# Shaping a nanobody against HPr

A lone histidine on a beta strand marks an otherwise largely helical site on the phosphocarrier protein HPr from a gammaproteobacterium, our target for a nanobody. However believable they look, the structures and binding effects below are computed rather than measured.

Target sequence: MSEPMVIRHCCKIVNNHGLHTRSAAAIVELAKRFQCSIVLSSDKGESDATDMLRLMLLEASIDKEICIEASGEGAKEAVIAMTELIETGFGE

Starting nanobody: QVQLQESGGGLVQPGGSLRLSCAASGRTSNFPAMSWFRQAPGKEREFVAVATSIIGSTFYADSVQGRFTVSRDDAKNTVYLQMNSLKPEDTAVYYCAIRTLPRFPFDVDYWGQGTQVTVSS

Predicted starting complex, target first:
């Protein structure tokens, strides 16, 4: 059997407001475009990328590390897209 | 409008190296993601590498991991692709691409014209 296709990448929050209502909504909107499983995590816990309330509980502020883990069809593309979103400061 | 100008393609022997460049000009938002794609004859265009920010992350297609390196020169707004240990299978037209809108990361906003890379003995 081939190895599980789990793609993981960690990056840092770069916008002043961090992960809040608008940026969490941006994550959810992006995640819905993929058919794979996407989980975001911080030192406070983890959340499915489509769960807006749990995303906000990650308490990810500027300079905090957030990790992205995806599996399934299109997982690499999903990790790249989420990384781009986070590293551009959620368009803020 | 953003204009992308690729250079550095050519004919090289298997095992050789090439360095591609792509200079972006025009009005661009800060810290755009810059990528390389390639298209071999009779095949669909495929992802090769991306630099997601000037000081951020890089990602590679599995077929080039360990052999290709993407990098940027901030002063020139230029992305590079260092291609080492080239194989005949790397023969393709290589395209520079920009994705600058986080809400639409799958859409390439701007494509270059492409530069031909041919790996043949």
């Amino acid at each position: 059997m081939s190895e599980p296709m789990v793609i993981r990448h960690c990056c840092k929050i770069v916008n002043n407001h961090g992960l809040h209502t608008r940026s969490a909504a941006a994550i959810v909107e992006l995640a819905k475009r993929f058919q794979c499983s996407i989980v975001l995590s911080s030192d406070k816990g983890e959340s499915d990328a489509t769960d807006m309330l749990r995303l906000m509980l990650l308490e990810a502020s500027i300079d905090k590390e957030i990790c992205i883990e995806a599996s399934g069809e299109g997982a690499k593309e999903a990790v790249i897209a989420m990384t781009e979103l986070i590293e551009t400061g959620f368009g803020e | 409008q953003v204009q992308l100008q690729e250079s550095g393609g050519g004919l090289v022997q298997p095992g050789g190296s090439l360095r591609l460049s792509c200079a972006a000009s025009g009005r661009t938002s800060n810290f755009p993601a810059m990528s390389w794609f390639r298209q071999a004859p009779g095949k669909e265009r495929e992802f090769v590498a991306v630099a997601t920010s000037i000081i951020g992350s890089t990602f590679y297609a599995d077929s080039v991991q360990g052999r290709f390196t993407v990098s940027r020169d901030d002063a020139k707004n230029t992305v590079y692709l260092q291609m080492n240990s080239l194989k005949p299978e790397d023969t393709a037209v290589y395209y520079c691409a920009i994705r600058t809108l986080p809400r639409f990361p799958f859409d390439v906003d701007y494509w270059g014209q492409g530069t031909q890379v041919t790996v043949s003995s």

Numbering runs sequentially along each chain, without an antibody scheme. Each step alters the template, meaning the best design so far, in its binding loops, CDR1 to CDR3.

Step 1. What does G56R do in CDR2? Result: it ranks far worse. The binder's Gly56 grazes target Glu87, while the arginine variant has no reliable pose. Despite the attractive charge, the loop may need glycine's small size or flexibility.

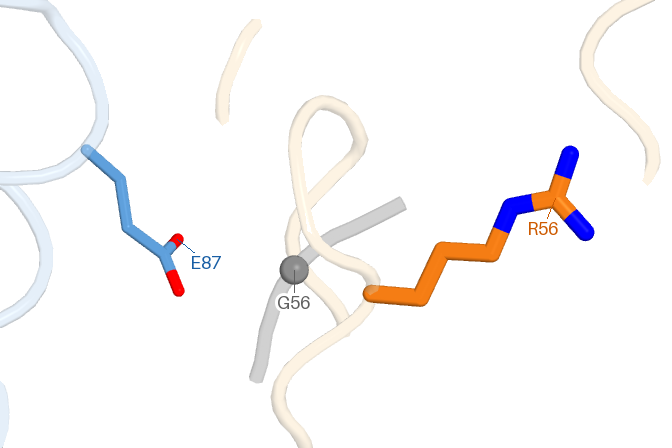
G56R beside target Glu87, with the old side chain gray, the new one orange and target residues blue. Each close-up shows one of several predicted models, with close polar atoms joined by dashes; some don't hold up in repeat predictions, and the text doesn't count them.

Step 2. How does I55G fare next door? Result: it comes out ahead in the prediction and becomes the template. The binder's Ile55 has no lasting contact, whereas Gly55 brushes target Glu87. Shedding bulk may let the loop settle closer.

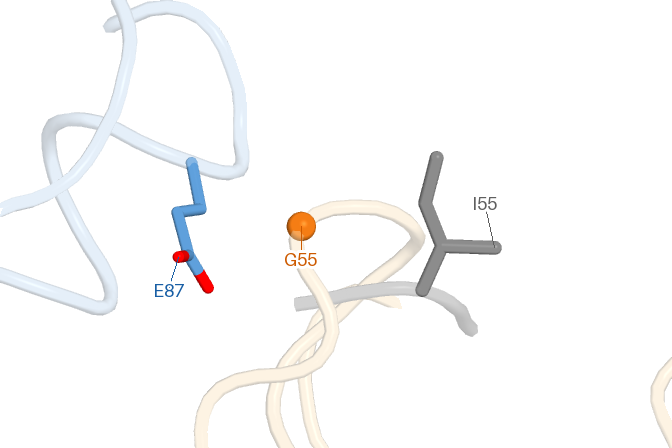
I55G near target Glu87, with the old binder laid onto the new pose.

Step 3. What about A33S in CDR1 with I54A in CDR2? Result: the pair is predicted to bind better and is kept. The binder's Ser33 rests against target Glu84, as alanine does, and adds a hydrogen bond. Position 54 has no steady contact either way. The hydroxyl suits a carboxylate, but neither substitution is tested alone.

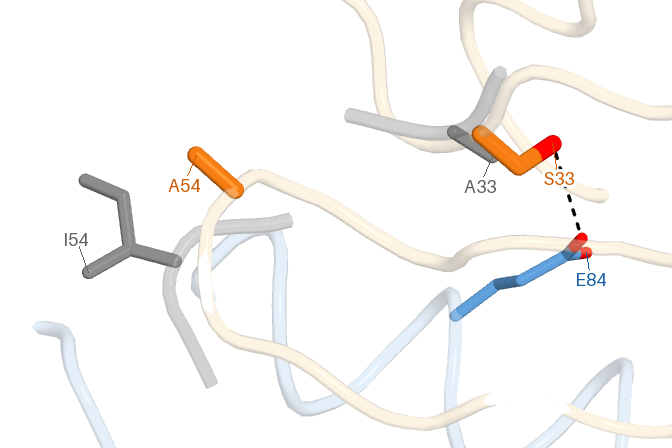
A33S and I54A with target Glu84.

Step 4. What happens when S33T joins P102F and F106H in CDR3? Result: the variant falls far behind in the prediction. The binder's Thr33 loses the hydrogen bond to target Glu84, and Phe102 meets target Leu85 but no longer Glu84. His106 only skims target Glu77, where phenylalanine packs. Together, these losses may outweigh a new backbone hydrogen bond between binder Ser57 and target Glu87.

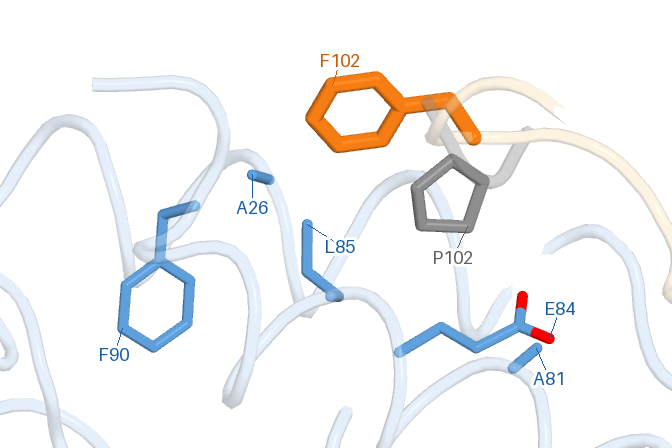
P102F among target Ala26, Ala81, Glu84, Leu85 and Phe90.

Step 5. How do F59R in CDR2 and R103W in CDR3 fare? Result: they rank far worse, with no dependable pose. The binder's Phe59 lies against target His9, Val79, Ile80 and Thr83, while Arg103 hardly reaches target Leu30. Putting a charge on that largely nonpolar patch under Phe59 is a plausible cost, though the tryptophan may contribute.

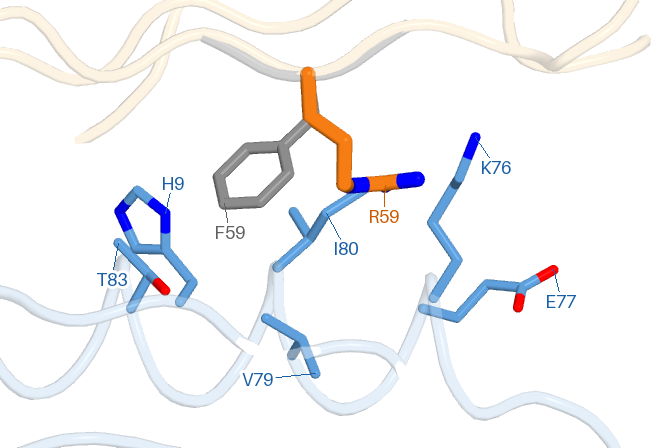
F59R laid onto the earlier pose, with target His9, Lys76, Glu77, Val79, Ile80 and Thr83.

Step 6. What follows from L101N, R103A and F104R in CDR3? Result: predicted binding is better, and all three enter the template. The binder's Ala103 makes a backbone hydrogen bond to target Arg33, which Arg104 touches more lightly than phenylalanine does. Position 101 stays out of contact. Nearby, binder Pro105 trades target Glu77 for Leu30 and Arg33, and binder Phe106 gains target Phe34, suggesting that the loop reseats as a whole.

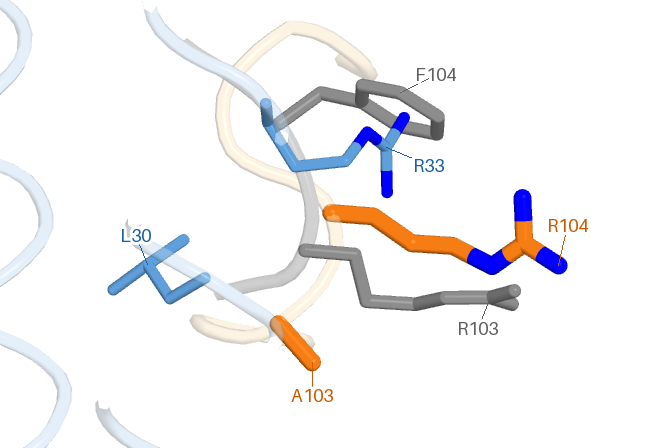
R103A and F104R with target Leu30 and Arg33.

Step 7. What does F59Q do alone? Result: it is predicted to bind far worse. Glutamine keeps target His9 and Ile80 and hydrogen-bonds to Thr83, but loses Val79. The salt bridge from binder Asp62 to target Lys76 also disappears. A polar bond seems poor compensation for the ring's broad face.

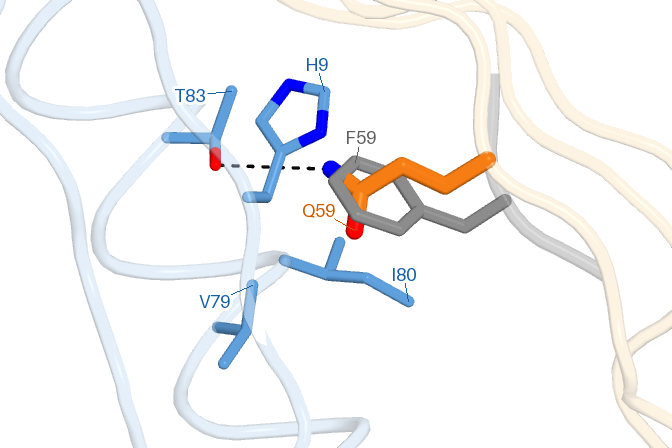
F59Q with target His9, Val79, Ile80 and Thr83.

Step 8. How does S33N compare in CDR1? Result: it ranks worse. Asparagine and serine both pack against target Glu84 and hydrogen-bond to it, so the contacts do not explain the difference.

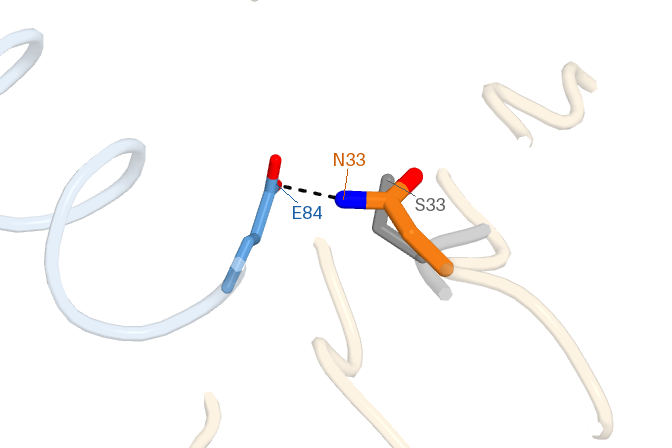
S33N beside target Glu84.

Step 9. What about P102I in CDR3? Result: it comes out behind in the prediction. The binder's Pro102 sits against target Glu84 and Leu85, while isoleucine meets Thr88 instead, and binder Phe106 picks up target Glu77. Proline's compact ring may hold the loop better against this helix.

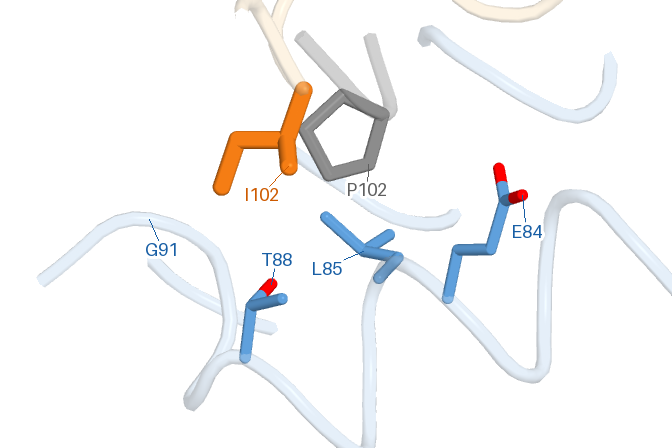
P102I with target Glu84, Leu85, Thr88 and Gly91.

Step 10. What comes of S57M in CDR2 with A103E and P105V in CDR3? Result: predicted binding is far worse, and the pose is uncertain. In the template, Ser57 hydrogen-bonds to target His9 and Glu87, Ala103 bonds to target Arg33, and Pro105 nestles against target Leu30, Arg33 and Phe34. Methionine lacks serine's hydroxyl, but any of the three could be responsible.

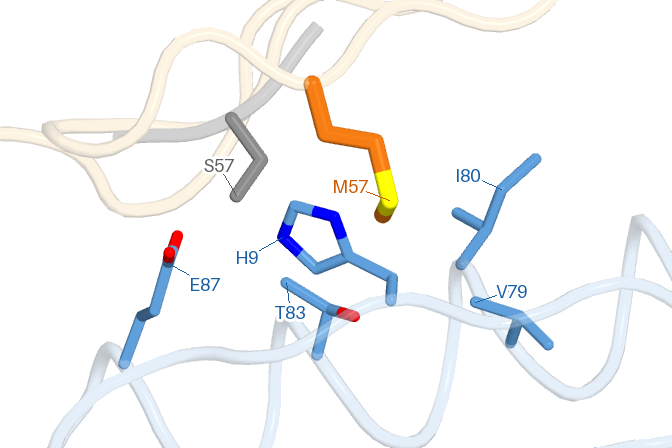
S57M with target His9, Val79, Ile80, Thr83 and Glu87.

Step 11. How does F59Y fare in CDR2? Result: it ranks far worse. Phenylalanine's packing against target His9, Val79, Ile80 and Thr83 gives way to a complex that cannot be placed reliably. As with arginine and glutamine, added polarity seems unwelcome, and the hydroxyl may also lack room.

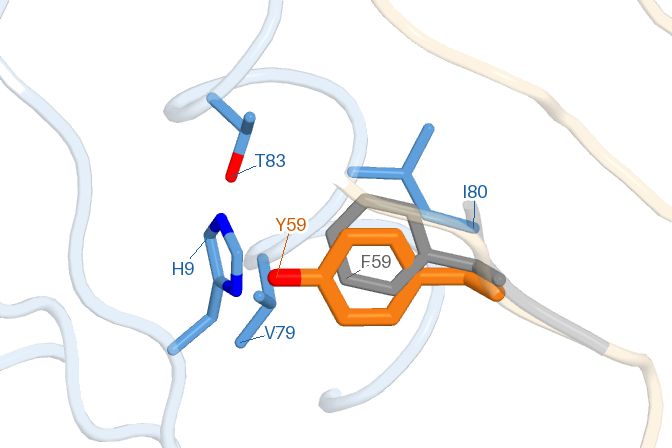
F59Y with target His9, Val79, Ile80 and Thr83.

Step 12. What does P105A do in CDR3? Result: the prediction puts it far behind. Proline packs against target Leu30, Arg33 and Phe34, whereas alanine merely grazes Leu30, Phe34 and Ala81. The binder's Val50 also loses target Ile80. The ring probably supplies both nonpolar surface and loop stiffness.

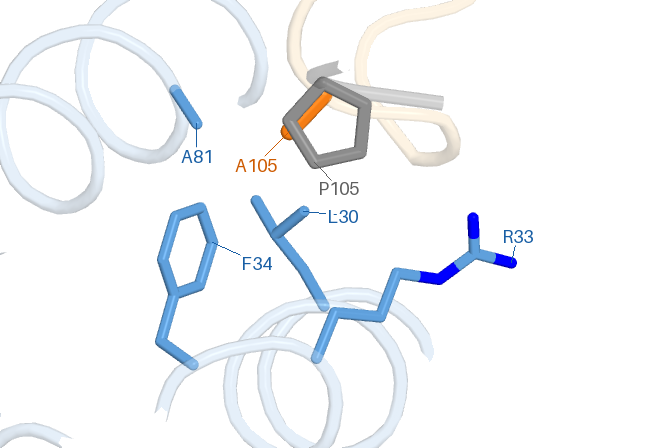
P105A with target Leu30, Arg33, Phe34 and Ala81.

Step 13. What about P32D in CDR1 with R99A and V108I in CDR3? Result: the ranking is about level, so the template stays. The binder loses Arg99's salt bridge and Ser33's contacts with target Glu84, along with Phe47's packing against target Ile80. In exchange, binder Ser53 hydrogen-bonds to Glu84 and binder Ala54 meets target Glu87. Positions 32 and 108 have no steady contact before or after. The salt bridge appears replaceable.

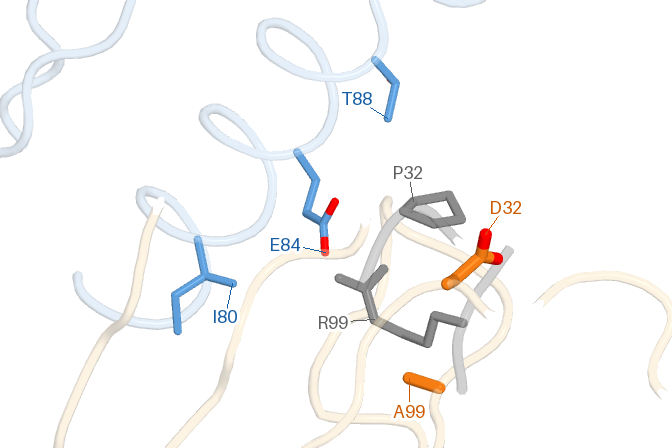
R99A and P32D with target Ile80, Glu84 and Thr88.

Step 14. How do G56T and S57R in CDR2 fare with P105R in CDR3? Result: the trio is predicted to bind far worse, and no convincing pose emerges. The template's Gly56 brushes target Glu87, its Ser57 bonds to target His9 and Glu87, and its Pro105 lies against target Leu30, Arg33 and Phe34. Larger side chains may disrupt both patches, though their effects cannot be separated.

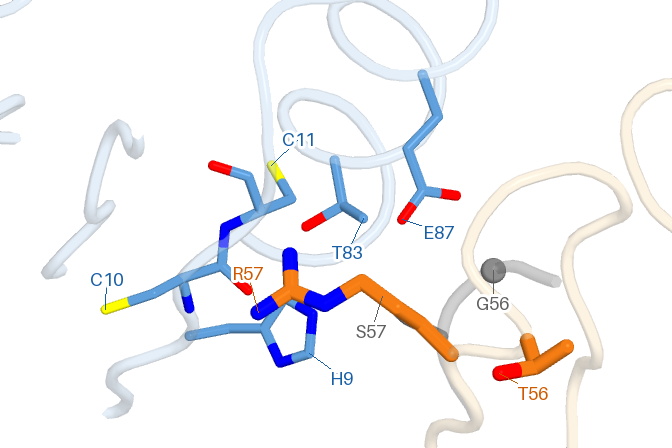
S57R and G56T laid onto the earlier pose, with target His9, Cys10, Cys11, Thr83 and Glu87.

Step 15. What happens with S33L in CDR1 and R99P in CDR3? Result: the pair ranks better and is carried forward. The binder's Leu33 gives up serine's hydrogen bond but packs against target Ile80 as well as Glu84, while Pro99 drops the salt bridge. The pose shifts: binder Ser53 now hydrogen-bonds to Glu84 and binder Pro105 reaches target Glu77. Meanwhile, binder Phe47, Thr52 and Pro102 lose target Ile80, Glu84 and Leu85, respectively. The gain may come from nonpolar packing that still leaves Glu84 a polar partner.

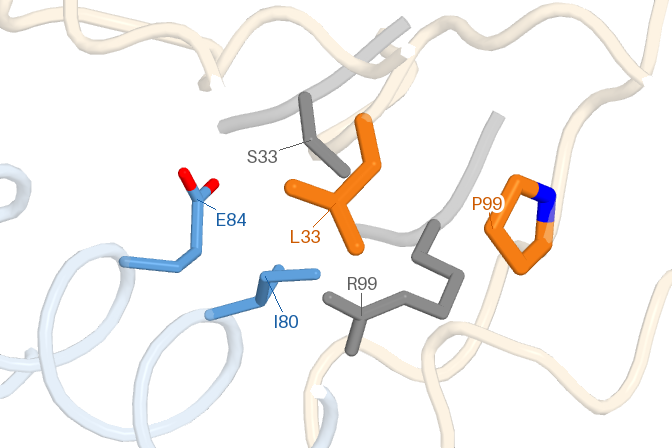
S33L and R99P with target Ile80 and Glu84.

Step 16. What do F31K and P32Y do in CDR1? Result: they come out ahead in the prediction and are kept. The binder's Lys31 lightly touches target Glu84, where phenylalanine has no steady contact, and Tyr32 gives up proline's packing on that glutamate. Binder Gly56 gains a backbone hydrogen bond to target Glu87. Charge attraction or loop adjustment could help, but neither substitution is isolated.

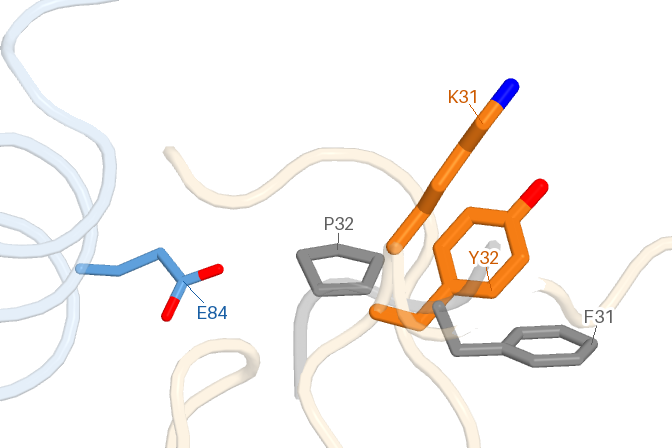
P32Y and F31K with target Glu84.

The design from step 16 is the best overall. It ranks far better than the start and has a confidently predicted interface, carrying F31K, P32Y, A33L, I54A, I55G, R99P, L101N, R103A and F104R.

Final nanobody: QVQLQESGGGLVQPGGSLRLSCAASGRTSNKYLMSWFRQAPGKEREFVAVATSAGGSTFYADSVQGRFTVSRDDAKNTVYLQMNSLKPEDTAVYYCAIPTNPARPFDVDYWGQGTQVTVSS

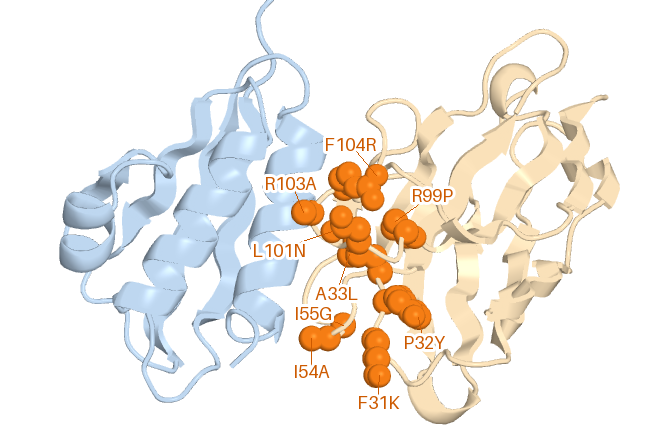
The final complex, with the target pale blue, the binder pale orange and side chains that differ from the start as orange spheres.

So what does HPr want from a binder? The predictions favor phenylalanine at binder position 59, covering target His9, Val79, Ile80 and Thr83, with binder Leu33, Val50 and Phe106 adding nonpolar surface around Ile80. They favor small residues in CDR2: glycine at 55 and 56, and hydroxyls at 52, 53 and 57 that between them hydrogen-bond to target His9, Glu84 and Glu87. In CDR3 they favor prolines at 102 and 105, while framework Tyr60 and Asp62 hold target Lys76.

The predictions disfavor polar replacements for Phe59, arginine at 56, and the combinations that put long side chains at 57. Although the site is acidic, they do not require a salt bridge to target Glu84, favoring a design that meets its glutamates mainly with neutral hydrogen bonds and close packing.